The binder covered a helix near the C-terminal end of the target sequence, a putative C-factor from bacteria. This surface mixed exposed isoleucines with an arginine and several glutamates, placing hydrophobic and charged side chains next to one another.

Target sequence: MQSLEEENVFTQFLINALGPLKIVKAFLPSLNTNAKLVFLTSKMGSVGDNNSGAYYGYRASKAALNAIAVSLARDLSPKGISVGIFHPGMVATQMTGGQGIPTIESARGLIERIESLNLNNSGKFFHQNGEELPW

Starting nanobody (VHH): QVQLQESGGGLVQAGGSLRLSCAASGSISRFFLMDWDRQAPGKQRELVATIVKRDLEIYADSVKGRFTISRDNAKNTVYLQMNSLKPEDTAVYYCNAASFSKSGDRTDYWGQGTQVTVSS

Co-folded model of the target and the binder:
Amino acid sequence: MQSLEEENVFTQFLINALGPLKIVKAFLPSLNTNAKLVFLTSKMGSVGDNNSGAYYGYRASKAALNAIAVSLARDLSPKGISVGIFHPGMVATQMTGGQGIPTIESARGLIERIESLNLNNSGKFFHQNGEELPW
Amino acid sequence: QVQLQESGGGLVQAGGSLRLSCAASGSISRFFLMDWDRQAPGKQRELVATIVKRDLEIYADSVKGRFTISRDNAKNTVYLQMNSLKPEDTAVYYCNAASFSKSGDRTDYWGQGTQVTVSS
Repeated sequence: MQSLEEENVFTQFLINALGPLKIVKAFLPSLNTNAKLVFLTSKMGSVGDNNSGAYYGYRASKAALNAIAVSLARDLSPKGISVGIFHPGMVATQMTGGQGIPTIESARGLIERIESLNLNNSGKFFHQNGEELPW
Repeated sequence: QVQLQESGGGLVQAGGSLRLSCAASGSISRFFLMDWDRQAPGKQRELVATIVKRDLEIYADSVKGRFTISRDNAKNTVYLQMNSLKPEDTAVYYCNAASFSKSGDRTDYWGQGTQVTVSS
């Protein structure tokens, strides 16, 4: 709490939650029936998995994205549009000091989730490895 | 059950090339993805390259620009062309194929592996 900056929290909501929604709004009239709409979210947005606290803005913004995506899943189902809500895993990058999974592994897992996405599993929260995550 | 058999491994000098083959006992066109993995002595198995339906190719950073995955559906074979080989590429290379049921359940098929040794 001591280092919380409200401007940073607001910015995270704009980027992580509102931004994706605005993009969907812009493209929605152009989506075909049976289109797949995929949101990259984070395990950190899981309220049920939050044992460590902190990261108020980031966690809240990803939870907001999850809620938006679920609403879209329900609203777009009659049009045959499936909605994927996927955590890509902790990806090893130069910024993480190499911690996490290799980028190829995350990419492959996300492609598998997209292939398996259908109306029956639309709006569920999945890890790239196939595990269903708690909200 | 589809069986996978790797071949083409061997001993090669650094800078050299090898082409691995993964022959399937049945049609490979039914698989959503096929992989090459490798495991060096004392290390964890790592994903090297993936070819996905519609021939999308994905590579590990350590092999980009040097390795090329491809497939020939008529021969039911997936290939890994390995160029500019380094001693770090020494490993047992495994072929994997994955299919998905209508419910999204994944089934994997693995080969026995083929040894690649790169001498300095």

All structures and outcomes here came from computational predictions of the interface, and none was measured. Numbering is sequential along each chain and follows no antibody scheme.

At the start, binder D35 formed a salt bridge with target R108, which binder L33, L47 and T50 also touched. Binder L47 and I58 covered target I104, while F32 and V52 covered target I111. Binder L33, F100 and R106 met target E112. Each mutant was made from the best design so far, called the parent, and compared with it.

## Mutant 1: L33Q

With L33Q in CDR1, predicted affinity fell. The leucine had rested against target R108 and E112, whereas the mutant could not be placed reliably. A polar amide may have been a poorer partner for the hydrocarbon stems of these charged residues.

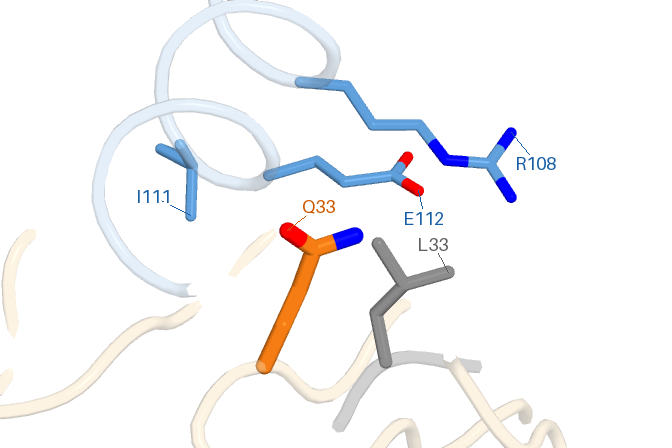
L33Q is shown with the old side chain gray, the new one orange, and target R108, I111 and E112 blue. Each close-up shows one of several predicted models, with close polar atoms joined by dashes; the description keeps to bonds found in a majority of the models.

## Mutant 2: A98V, D105R

The CDR3 replacements A98V and D105R came out ahead in the prediction and were carried forward. V98 brushed target R108 and E112, where alanine had made no lasting contact, and position 105 stayed out of the interface. Binder F100 gained packing against target E115, and binder R106 against E112, while T50 loosened from R108. Either fuller packing or a more positive charge facing an acidic surface could have helped.

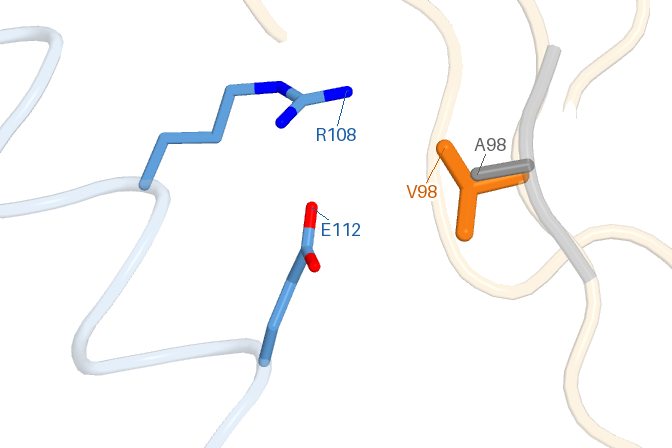
A98V is shown with target R108 and E112.

## Mutant 3: T50D, V98D

Predicted affinity fell sharply when T50D in CDR2 was combined with V98D in CDR3. Both old side chains had grazed target R108, with T50 also near I104 and V98 near E112. No dependable complex emerged. Acids might seem to suit an arginine, but binder D35 already paired with it, and further charges may have been costly to bury.

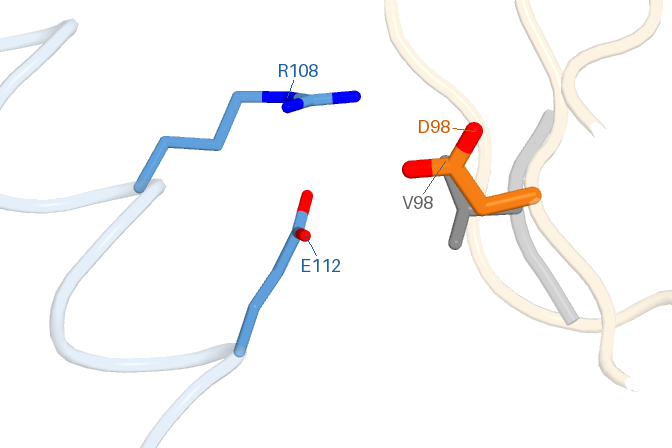
V98D is laid onto the parent's pose, with target R108 and E112.

## Mutant 4: L33Y

L33Y came out far behind in the prediction. The CDR1 leucine had lain against target R108, and the tyrosine mutant had no trustworthy pose. Together with L33Q, this suggested a site suited to a nonpolar side chain of moderate size.

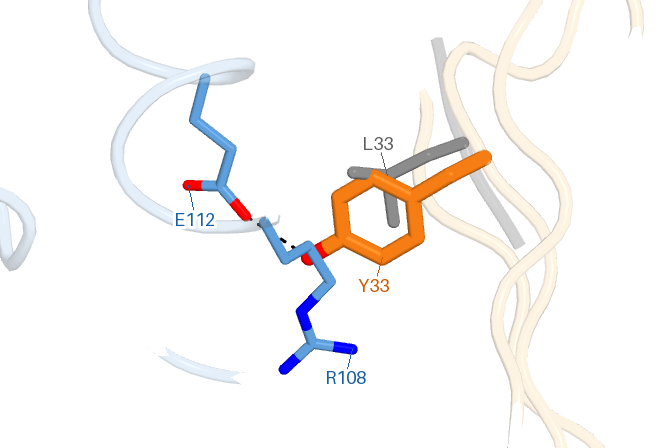
L33Y appears with target R108 and E112.

## Mutant 5: L56I, I58P, F100I

Combining L56I and I58P in CDR2 with F100I in CDR3 brought a large fall in predicted affinity. In the parent, L56 had skimmed target I111, I58 had covered I104, and F100 had spanned E112, E115 and S116. The mutant's placement was uncertain. Proline may have distorted the backbone, although its effect was not isolated.

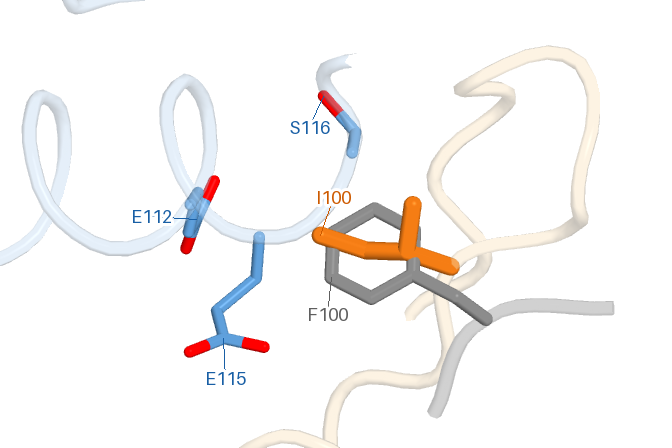
F100I is drawn with target E112, E115 and S116.

## Mutant 6: F100N

F100N left predicted affinity about the same, and the parent was kept. The CDR3 ring had lain across target E112, E115 and S116, while asparagine only just reached E115. The ring apparently added little on this polar patch beyond what a small amide could offer.

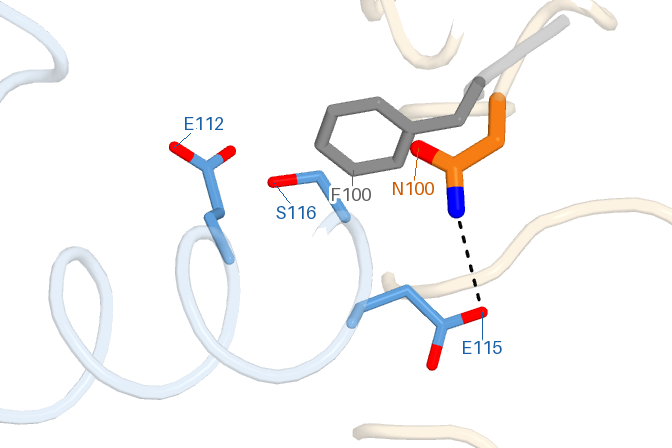
F100N is shown with target E112, E115 and S116.

## Mutant 7: F32Y

After F32Y in CDR1, predicted affinity fell steeply. Phenylalanine had pressed against target I111, E112 and E115, but the mutant gave no reliable binding arrangement. The added hydroxyl may have lacked room or a hydrogen-bond partner.

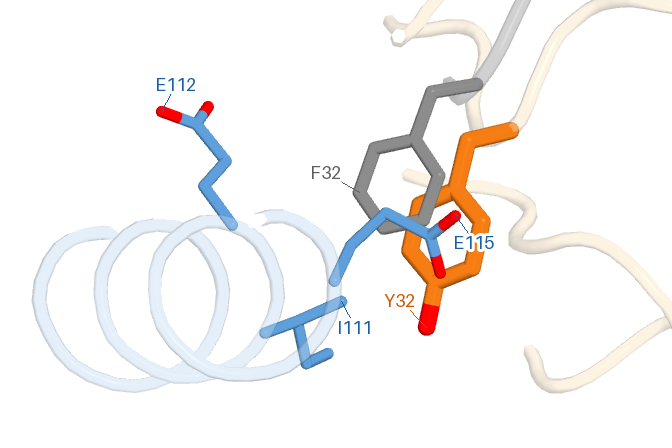
F32Y appears with target I111, E112 and E115.

## Mutant 8: F32W

The F32W mutant finished far behind the parent in the prediction. Exchanging the ring that met target I111, E112 and E115 for an indole again left the pose uncertain. The results for both larger aromatics pointed to limited space at this position.

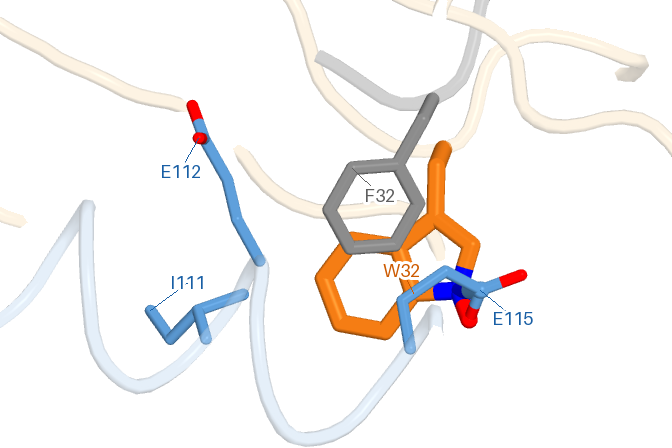
F32W is drawn with target I111, E112 and E115.

## Mutant 9: R106K

Predicted affinity rose with R106K in CDR3, and this mutant became the parent. Lysine kept the packing and salt bridge with target E112, and in this model it avoided the arginine's close approach to positively charged target R108. Binder T50 also regained its packing on R108. The smaller charged group may have fitted better or eased repulsion.

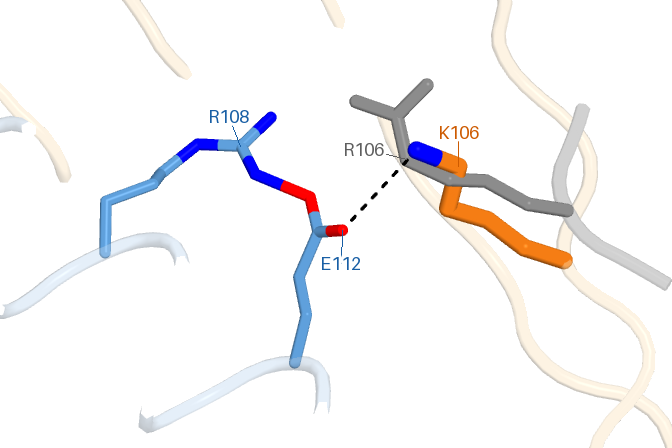
R106K is shown with target R108 and E112.

## Mutant 10: V52I, K53S, E57P

Together, the CDR2 replacements V52I, K53S and E57P came out behind in the prediction. I52 touched target I111 as valine had, and positions 53 and 57 made no consistent contact before or after. The contacts did not explain the loss, though backbone strain from proline was one possibility.

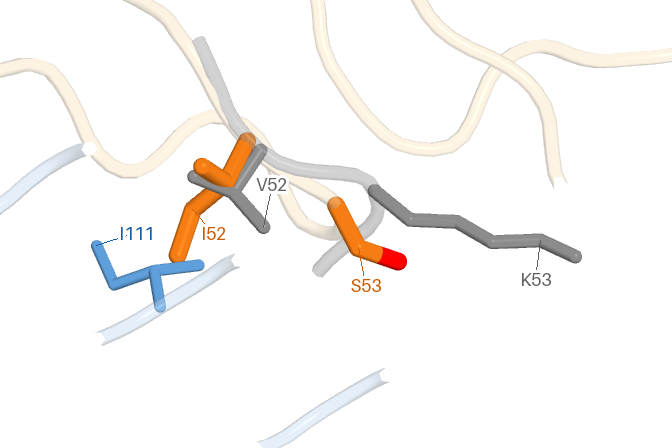
V52I and K53S appear with target I111.

## Mutant 11: V52T, I58T, Y59Q

With V52T, I58T and Y59Q in CDR2, predicted affinity fell a long way. T52 still met target I111, and Q59 grazed I104 as tyrosine had. T58 kept target I104 but lost A107, and binder T50 lost its packing on R108. The replacements probably made this face too polar for the hydrophobic patch opposite, but their shares could not be separated.

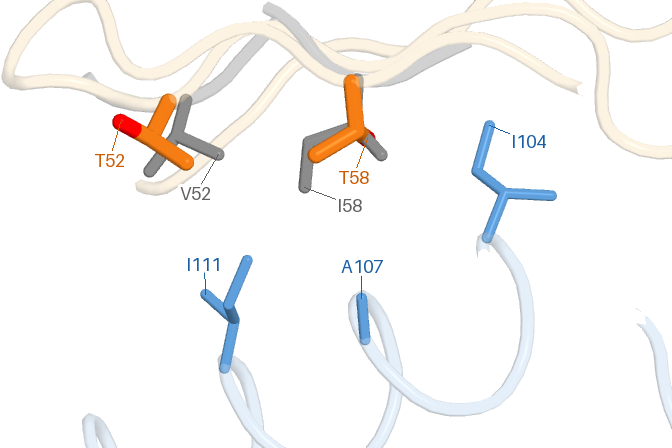
I58T and V52T are drawn with target I104, A107 and I111.

## Mutant 12: I58L

I58L in CDR2 moved ahead in the prediction and was retained. Leucine covered target I104 and A107, just as isoleucine had, while binder T50 lost its packing against R108. These contacts did not account for the gain, which may have reflected a better fit of leucine's differently branched shape.

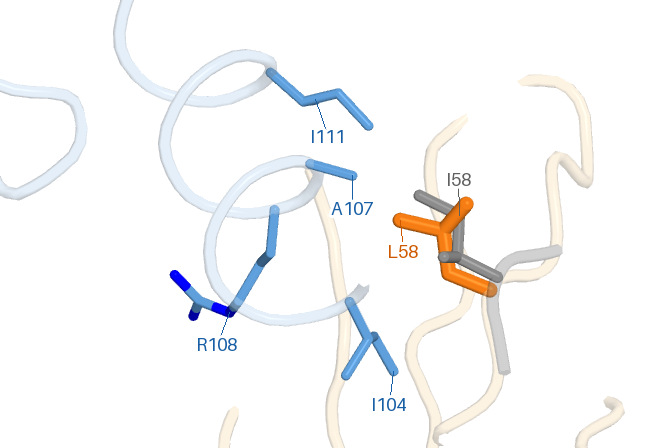
I58L is shown with target I104, A107, R108 and I111.

## Mutant 13: E57L

Predicted affinity held level with E57L, which was not adopted. Neither side chain at this CDR2 position engaged the target consistently. Neighboring L58 picked up a contact with target R108, to no evident benefit.

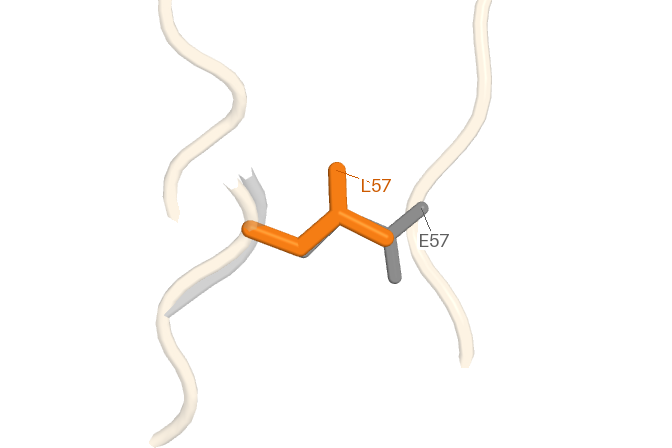
E57L is shown with no target residue near enough to draw.

## Mutant 14: K53R

K53R in CDR2 roughly tied with the parent in the prediction and was set aside. Arginine formed a salt bridge with target E115, where lysine had no stable contact. The cost of ordering and desolvating a flexible side chain may have offset the attraction.

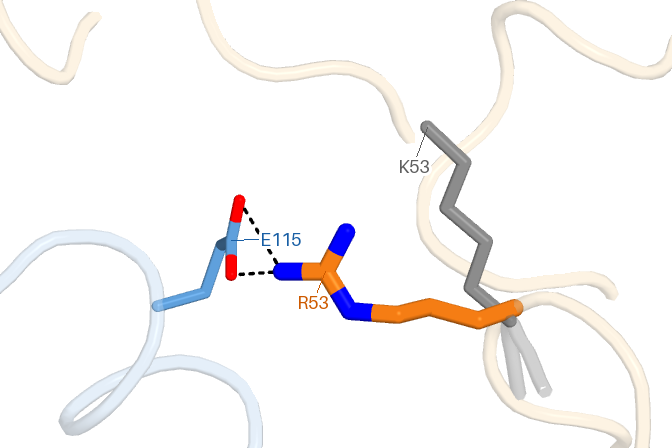
K53R appears with target E115.

## Mutant 15: F32L, R54N, G104H

When F32L in CDR1, R54N in CDR2 and G104H in CDR3 were combined, predicted affinity rose, and all three entered the parent. L32 kept target I111 and E115 and added E112. Glycine had only skimmed target S116, whereas H104 lay against S116 and N118 and hydrogen-bonded to N118, in the loop beyond the helix. Position 54 had no steady contact either way. Both the compact leucine and histidine's longer reach plausibly helped, but neither was tested alone.

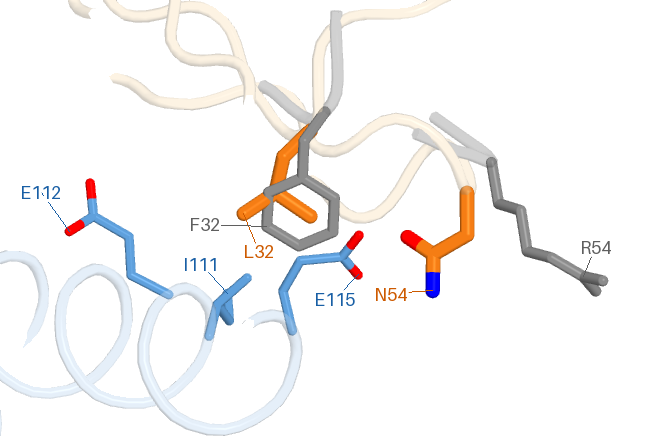
F32L and R54N are drawn with target I111, E112 and E115.

## Mutant 16: N96Y

N96Y in CDR3 came out behind in the prediction. Asparagine's hydrogen bond to target R108 gave way to packing by the ring. Binder K106, which sat near R108 in this parent, lost that like-charge contact but also its packing on target E112. The added bulk seemed a poor trade for a well-placed amide.

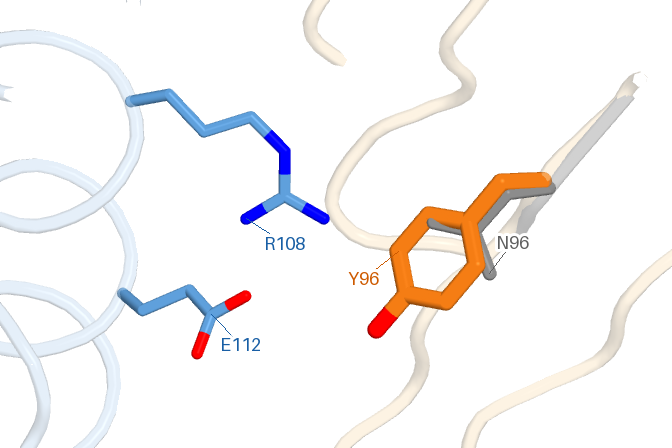
N96Y is shown with target R108 and E112.

## Mutant 17: K102R

K102R in CDR3 made no appreciable difference to predicted affinity, so the parent stood. Neither residue made a lasting target contact, and the charge was conserved. Binder D108 came near the likewise negative target E112 without an obvious penalty.

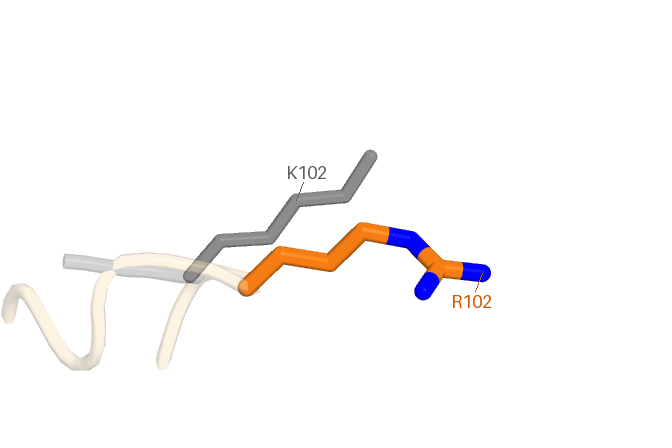
K102R appears with no target residue close enough to include.

## Mutant 18: K53R

Tried on the newer parent, K53R again left predicted affinity essentially unchanged and was not kept. The CDR2 arginine gained the same salt bridge with target E115, while binder D108 approached target E112. In both backgrounds, the extra ion pair brought no net gain.

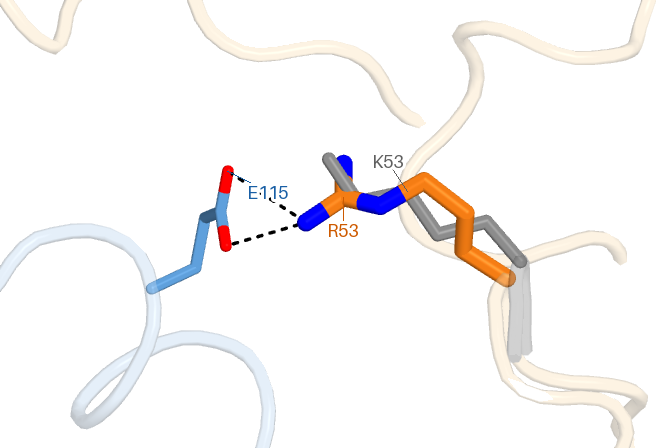
K53R is drawn with target E115.

## The final design and what the predictions favored

Mutant 15 was the best overall and came out far ahead of the start in the prediction. It carried F32L, R54N, I58L, A98V, G104H, D105R and R106K.

Final sequence: QVQLQESGGGLVQAGGSLRLSCAASGSISRFLLMDWDRQAPGKQRELVATIVKNDLELYADSVKGRFTISRDNAKNTVYLQMNSLKPEDTAVYYCNAVSFSKSHRKTDYWGQGTQVTVSS

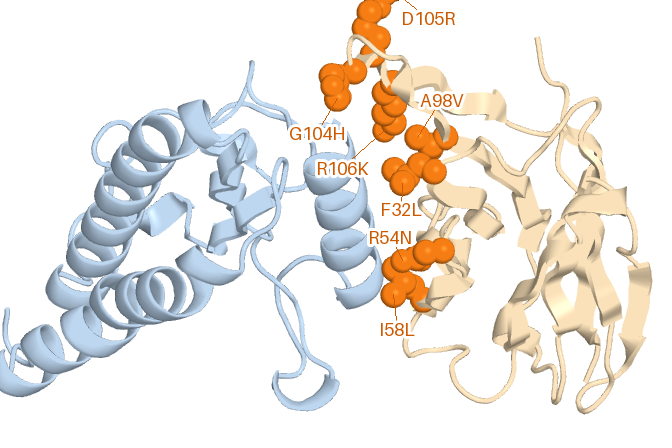
The final complex is shown with the target pale blue, the binder pale orange, and side chains that differ from the start as orange spheres.

The predictions favored aliphatic side chains over target I104, A107 and I111, supplied by binder L32, L47, V52 and L58, with leucine preferred to isoleucine at 58. Around target R108, they favored nonpolar packing from L33 and a hydrogen bond from N96, alongside the D35 salt bridge, which was never varied. Lysine at binder 106 suited target E112 better than arginine. V98 and H104 added contacts, though each was favored only in combination with other replacements.

Binder position 100 accepted asparagine, and an extra salt bridge from position 53 earned nothing. The predictions disfavored larger aromatics at 32, glutamine or tyrosine at 33, and tyrosine at 96. On the less direct evidence of combined replacements, they also argued against acids at 50 and 98, threonines at 52 and 58, and prolines in CDR2.